# A nanobody against a Rieske protein

## The starting interface

The starting design was a nanobody that laid its CDR1 loop along one edge of the target, a Rieske (2Fe-2S) protein from Sphingomonadales.

Target: MIKDAETVKIAVAPLTDIPENGTRTFALHGKSVLVARTPAGVFAIENRCSHALQALEGGKLKGFHIFCPAHGVRFDMRDGSAMGRLTKLPINVWDVEIIDGVIHIGIDVE

Starting design: QVQLVETGGGLVQPGGSLRLSCTASGFIGNFNRWTWYRQAPGKQRELVAVIRGPRGTTNYTDSVRGRFTISRDNTKNMVYLQMNSLKPEDTAVYYCNVFSSDSWGQGTQVTVSS

A model of the two together, with the target as the first chain:
């Protein structure tokens, strides 16, 4: 049997609670999870820039990227990768499924 | 809402290789966790391989470790299973899944027989 971290699918909010081209933050299992709603998709990311200790909430959204408000580090919200030269450290991202208009997020629990 | 389509199965001799593909569609979320399961006749569906997280961490059930390789292409919403050194005990219907969704495809039959 594969030994792997357990993932819990958590219903968090209706998709309509998130403004188009906007974000909302949720506290889930001790994590600050930023949900971004864009024309490119719906993403769940760590609400903390890996370059600085600043929250990503309030960062500019462009496509599937978010820009940290502090120094403009760009992250790909699909896999959390840092773009550009300021840091190589990614941010955590979590899987998102929309079921009957409700956002579900896959959170690892231990 | 998610729709899963598995392809690439077939009949092969022991020692042969197959590459399975799975396409996910009909969703507006984002998935980094992809899995392959298999179900042999009269047995429960078992987890075979997983790829998860933003860096693509992989794991395998012991009976396929070193022979099977899971990979993905998130730009195409596809997951793959490269199966080498196939054995008769690998005979099963293979299913993919994303994010532990309750939606399942029809699977793809893999038959390893001399």
């Amino acid at each position: 049997m594969i030994k792997d971290a357990e993932t819990v699918k958590i219903a968090v909010a209706p998709l309509t609670d998130i403004p188009e081209n906007g974000t909302r933050t949720f506290a889930l299992h001790g994590k600050s999870v930023l949900v971004a709603r864009t024309p490119a998709g719906v993403f769940a990311i760590e609400n903390r820039c890996s370059h600085a200790l600043q929250a990503l909430e309030g960062g500019k959204l462009k496509g599937f990227h978010i820009f940290c408000p502090a120094h403009g580090v760009r992250f790909d919200m699909r896999d959390g990768s840092a773009m550009g030269r300021l840091t190589k450290l990614p941010i955590n991202v979590w899987d998102v499924e929309i079921i009957d208009g409700v956002i579900h997020i896959g959170i690892d629990v231990e | 809402q998610v729709q899963l389509v598995e392809t690439g199965g077939g009949l092969v001799q022991p020692g042969g290789s197959l590459r399975l593909s799975c396409t996910a569609s009909g969703f507006i979320g984002n998935f980094n966790r992809w899995t392959w399961y298999r179900q042999a006749p009269g047995k429960q569906r078992e987890l075979v391989a997983v790829i998860r997280g933003p860096r693509g961490t992989t794991n395998y059930t012991d009976s396929v470790r070193g022979r099977f390789t899971i990979s993905r292409d998130n730009t195409k919403n596809m997951v793959y299973l490269q199966m080498n050194s196939l054995k008769p005990e690998d005979t099963a219907v293979y299913y993919c899944n994303v994010f532990s969704s309750d939606s399942w495809g029809q699977g793809t039959q893999v038959t390893v027989s001399s």

Residues are numbered sequentially along each chain, without an antibody numbering scheme. All structures and outcomes here were computed, and none was confirmed by experiment.

CDR1 formed backbone hydrogen bonds with target V42, D95 and V96. The binder's R33 and R52 paired with target D4, while F99 in CDR3 rested against the target strands carrying K9, E97 and H104. Each step was made on the current lead, initially this design, and compared with it.

## CDR1 and the neighbouring loops

We begin with F to R at position 31, R to Y at 55 and S to P at 100. Predicted binding was greatly reduced, and no reliable complex emerged. F31 had lain against target D95 and E97, and R55 had bonded to the backbone of target D79. Arginine might seem suited to acidic neighbours, but this combination gave that idea no support.

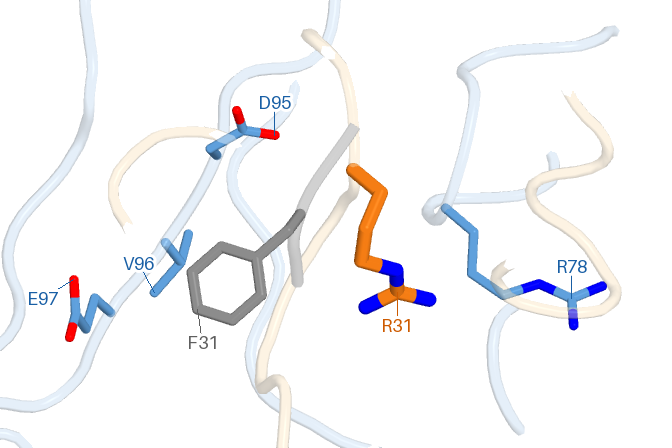
F to R at position 31 near target D95 and E97, with the old side chain gray, the new one orange and target residues blue. Each close-up shows one of several predicted models, with close polar atoms joined by dashes; the discussion ignores those that don't recur across predictions.

Next came G to Y at position 29, N to Y at 30 and S to L at 101. The design ranked lower. Y29 reached target I98 and Y30 reached target F64, but N30's hydrogen bonds to the backbone of target R78 and V96 disappeared. Added bulk apparently could not replace them.

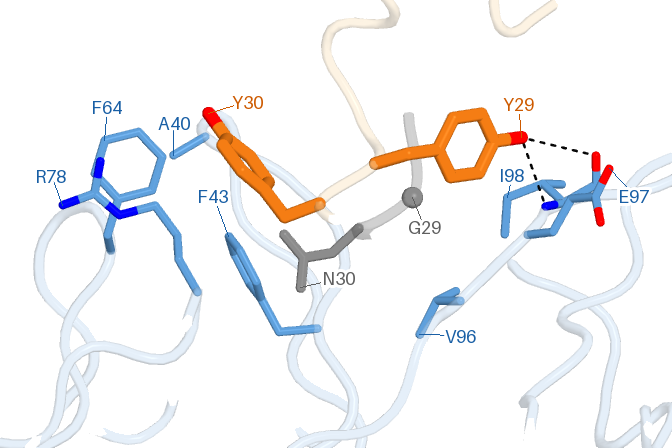
Tyrosine swaps at positions 29 and 30 near target F43, F64, R78 and I98.

Swapping F to P at position 31, P to N at 54 and S to G at 100 had a strongly negative predicted effect. The placement became uncertain, obscuring the cause. P54 had touched target D79 and V93, and proline at 31 may have distorted a loop that bound through its backbone.

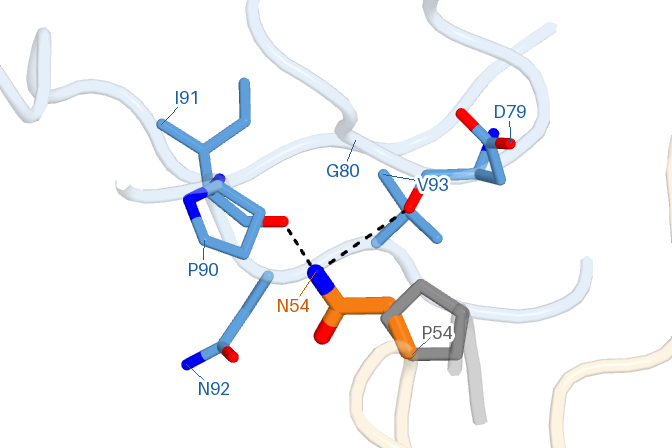
P to N at position 54 near target D79, P90 and V93.

In CDR2, V to L at position 50 with N to Q at 59 was predicted to be deleterious. Both new side chains met target I2, but the longer amide at 59 lost the hydrogen bond to the backbone of target K3, and P54 shifted its contacts.

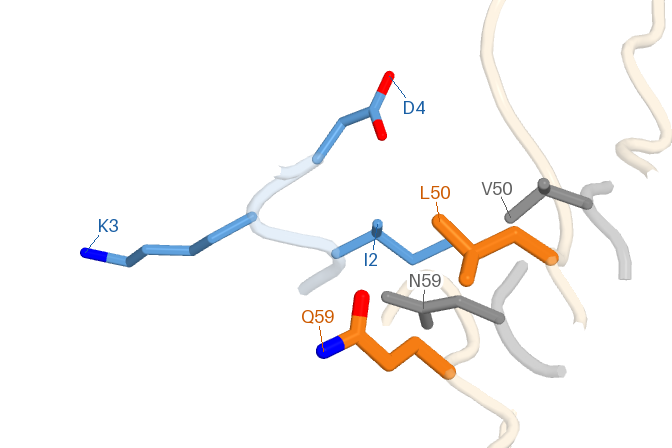
V to L at position 50 and N to Q at 59 beside target I2, K3 and D4.

With N to V at position 30 and P to Y at 54, the design ranked far lower and had no dependable docking. Valine lacks the amide that could bond to target R78's backbone, though a bulky ring at 54 may also have interfered.

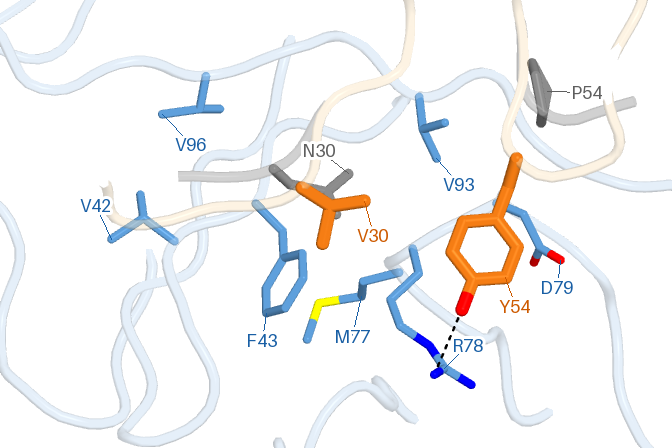
N to V at position 30 and P to Y at 54 near target F43, R78 and D79.

## Where CDR1 and CDR3 meet the strands

N to S at position 30, S to P at 100 and S to N at 101 sharply reduced predicted binding. No trustworthy structure resulted. Both CDR3 serines had only grazed the target, so plausible causes were a shorter reach at 30 or proline constraining the backbone beside F99.

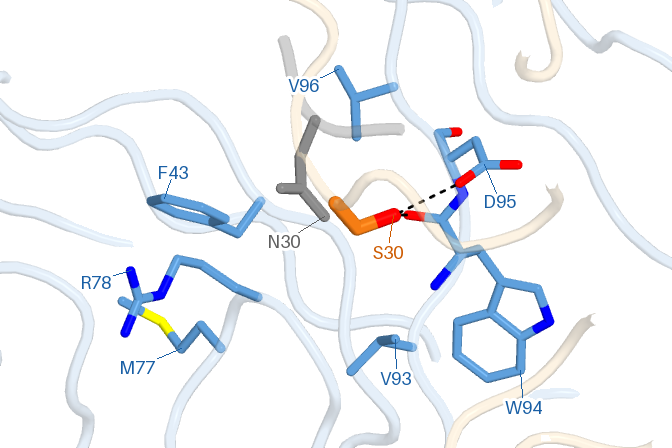
N to S at position 30 near target F43, R78 and V96.

The next step combined I to Q at position 28, F to V at 99 and S to P at 100. It was predicted to be highly deleterious, leaving the binding mode unresolved. Valine could hardly cover the broad patch beneath F99, although the accompanying swaps clouded that inference.

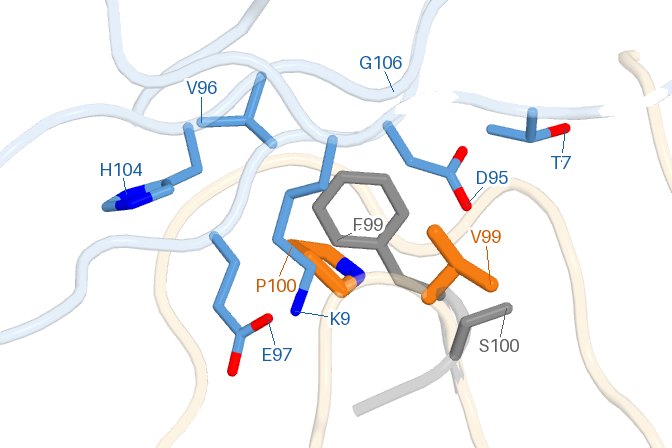
F to V at position 99 and S to P at 100, laid onto the lead's pose near target K9, E97 and H104.

For I to E at position 28, S to A at 100 and S to R at 101, the predicted effect was positive, and this became the current lead. R101 formed a salt bridge with target E97, which serine had only brushed. Position 28 moved its backbone hydrogen bond from target V42 to I98. A100 remained peripheral, but neighbouring F99 gained a backbone bond to target K9. Any of these could have contributed.

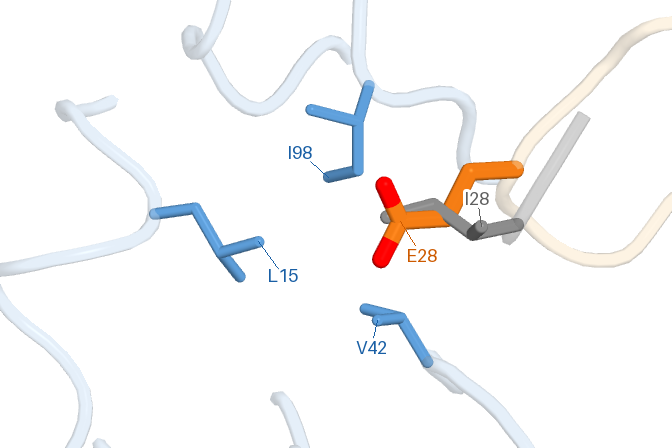
I to E at position 28 beside target L15, V42 and I98.

## Around the acidic patch

G to A at position 29, N to Q at 32 and R to G at 52 ranked lower. A29 made little contact, while Q32 reached target W94 and the backbone of target R78. However, N30 lost its hold on that same arginine, and glycine gave up R52's salt bridges to target D4 and D108 and its hydrogen bond to target T7.

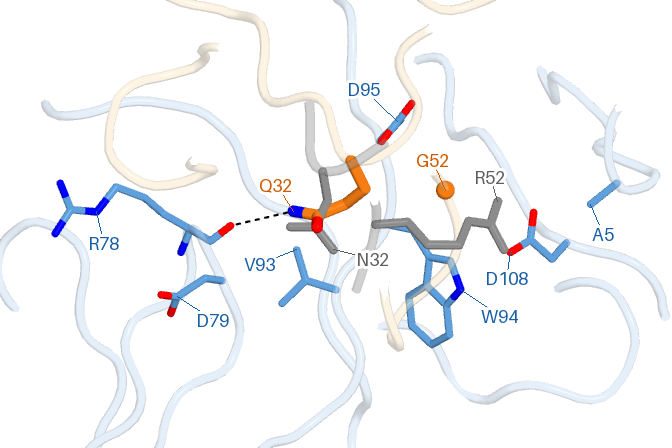
N to Q at position 32 and R to G at 52 near target R78, W94 and D108.

With N to V at position 32, R to K at 52 and G to S at 56, predicted binding was improved, and all three were carried forward. V32 kept the backbone bond to target D95 and touched target W94 as well as V93, a plausible fit for a small hydrophobic group. S56 made no lasting contact. K52 lost arginine's salt bridges, so those were evidently not indispensable.

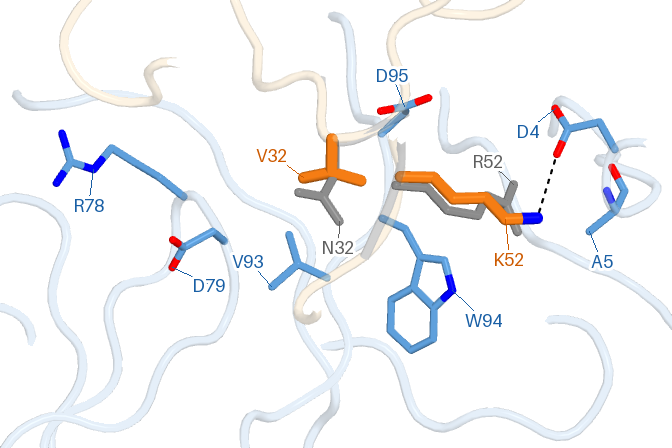
N to V at position 32 and R to K at 52 near target D4, V93 and W94.

Then N to Q at position 30 and F to G at 31 ranked far lower, without a credible arrangement of the two chains. Glutamine may have overshot the hydrogen bond to target R78, while glycine removed the ring lying over target D95 and E97.

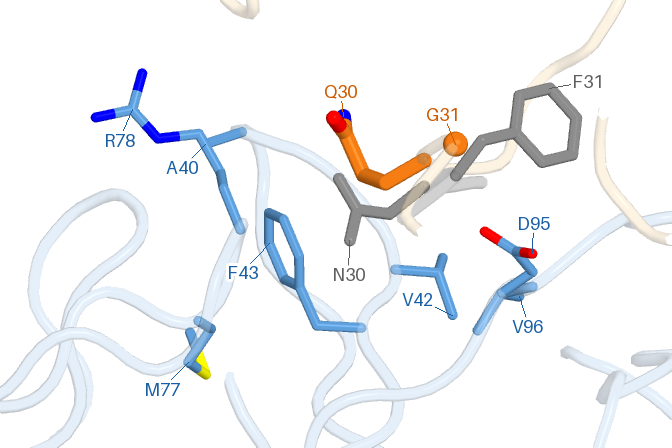
N to Q at position 30 and F to G at 31 near target F43, R78 and D95.

The predicted effect of V to L at position 32, R to Q at 33 and R to K at 101 was negative. L32 lost contact with target W94. Neutral Q33 bonded to target T7 but surrendered the salt bridge to target D4. K101 still paired with target E97, yet sat near the like charge of target K9.

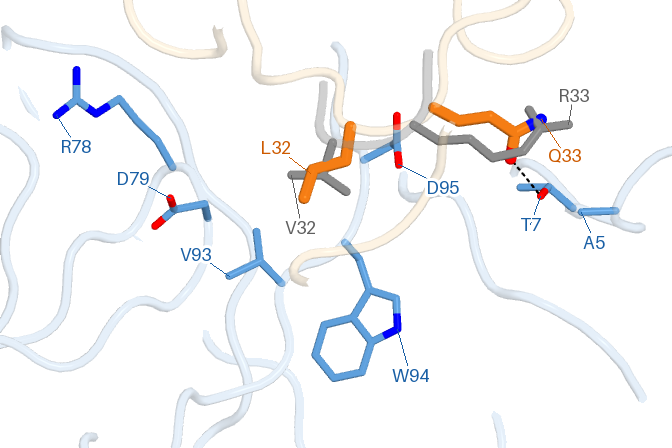
V to L at position 32 and R to Q at 33 near target T7, V93 and W94.

R to K at position 33 with N to L at 59 was predicted to be beneficial and became the current lead. Where arginine had paired with target D4 alone, lysine also bridged to target D108 and bonded to target T7 and the backbone of A5. Its compact charged tip seemed to suit this polar cluster. L59 kept contact with target I2 and added target D4, so the gain may have been shared.

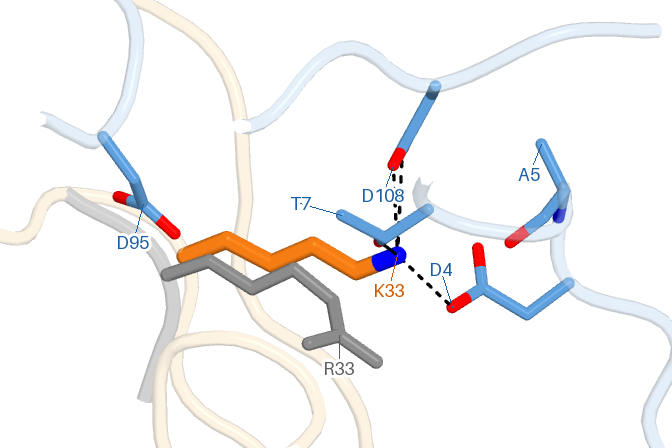
R to K at position 33 among target D4, A5, T7 and D108.

## Across the three CDRs

F to V at position 27, L to I at 59 and F to V at 99 greatly reduced predicted binding. The nanobody had no well-defined placement. F27 had been marginal at the interface and the swap at 59 was conservative, leaving the lost ring at 99 as the likeliest cause.

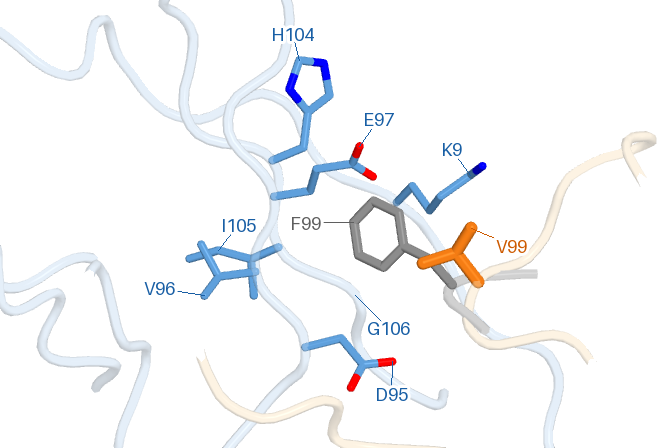
F to V at position 99, laid onto the lead's pose near target K9, E97 and H104.

G to Y at position 29 with N to T at 30 ranked far lower and yielded no convincing complex. Y29 had been compatible with docking earlier, in a different background, which cast suspicion on replacing the amide at 30 with branched threonine.

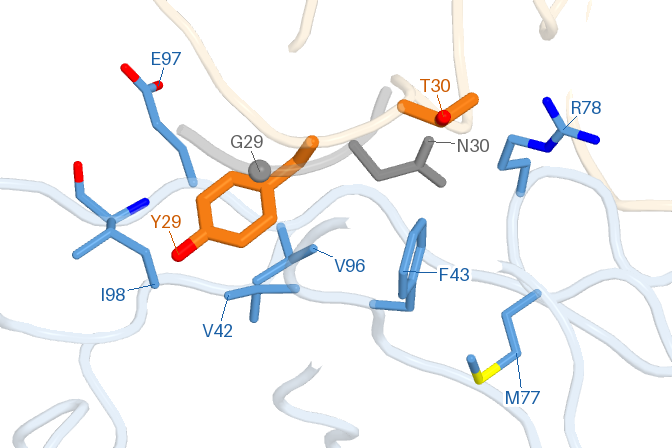
G to Y at position 29 and N to T at 30, laid onto the lead's pose near target F43, R78 and I98.

E to V at position 28, V to N at 32 and L to N at 59 had a strongly negative predicted effect, with the docking left in doubt. E28 had lain against target I98, V32 against target V93 and W94, and L59 against target I2 and D4. Both asparagines had docked in the starting design, so those contacts did not fully explain the drop.

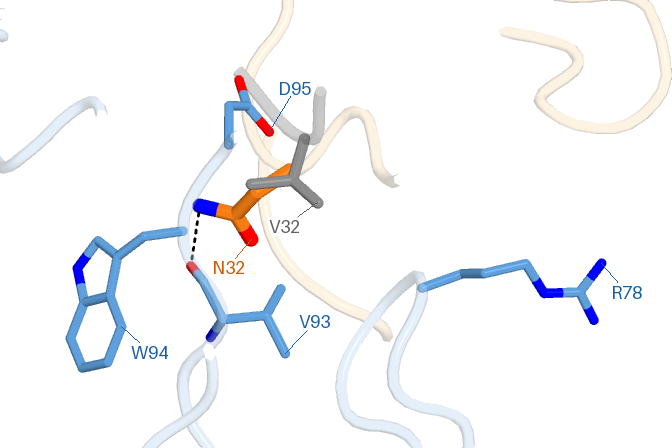
V to N at position 32 near target V93, W94 and D95.

N to D at position 30, V to I at 50 and F to Y at 99 were together predicted to be highly deleterious. No reliable structure was available to show why. Aspartate cannot donate asparagine's side-chain hydrogen bond, tyrosine adds a hydroxyl to a well-surrounded ring, and isoleucine might have crowded target D4.

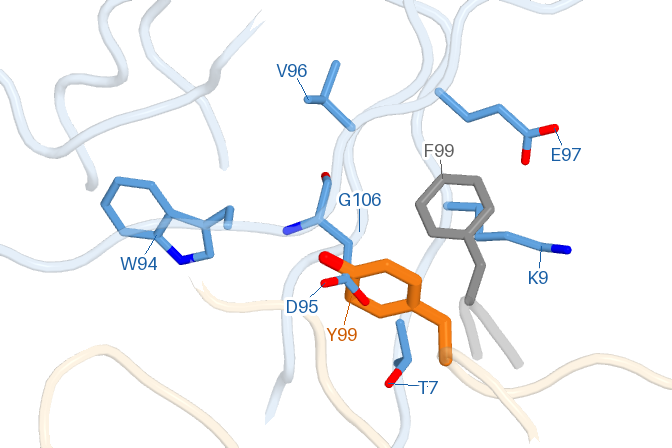
F to Y at position 99, laid onto the lead's pose near target K9, D95 and E97.

## The whole interface

The best design was the one that introduced K33 and L59, retaining E28, V32, K52, S56, A100 and R101. It ranked far higher than the start and had a confidently predicted interface, in which K52 also paired with target D4 and D108.

Final design: QVQLVETGGGLVQPGGSLRLSCTASGFEGNFVKWTWYRQAPGKQRELVAVIKGPRSTTLYTDSVRGRFTISRDNTKNMVYLQMNSLKPEDTAVYYCNVFARDSWGQGTQVTVSS

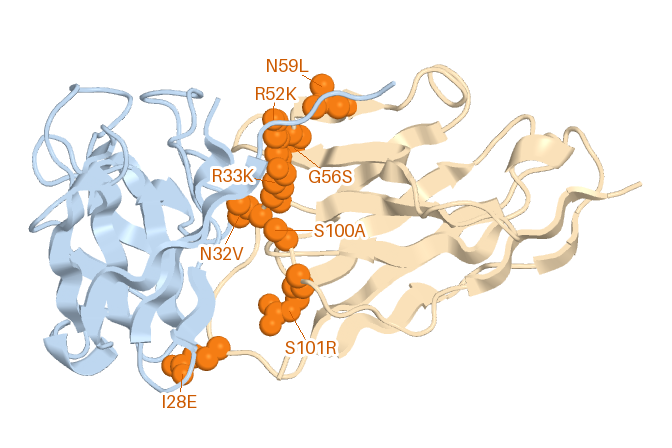
The final complex, with the target pale blue, the binder pale orange and side chains that differ from the start as orange spheres.

The predictions favored a CDR1 backbone bonded to target D95, V96 and I98, with asparagine at 30 reaching target R78 and phenylalanine at both 31 and 99. They favored positive charge facing the target's acids: lysine at 33 for D4 and D108, and arginine at 101 for E97. Hydrophobic side chains suited position 32, with valine against target V93 and W94, and position 59, with leucine against target I2.

Designs that replaced N30, F31 or F99, neutralized position 33 or put proline at 100 all ranked lower. Because swaps always came in groups, the predictions argue against those combinations more firmly than against any single change.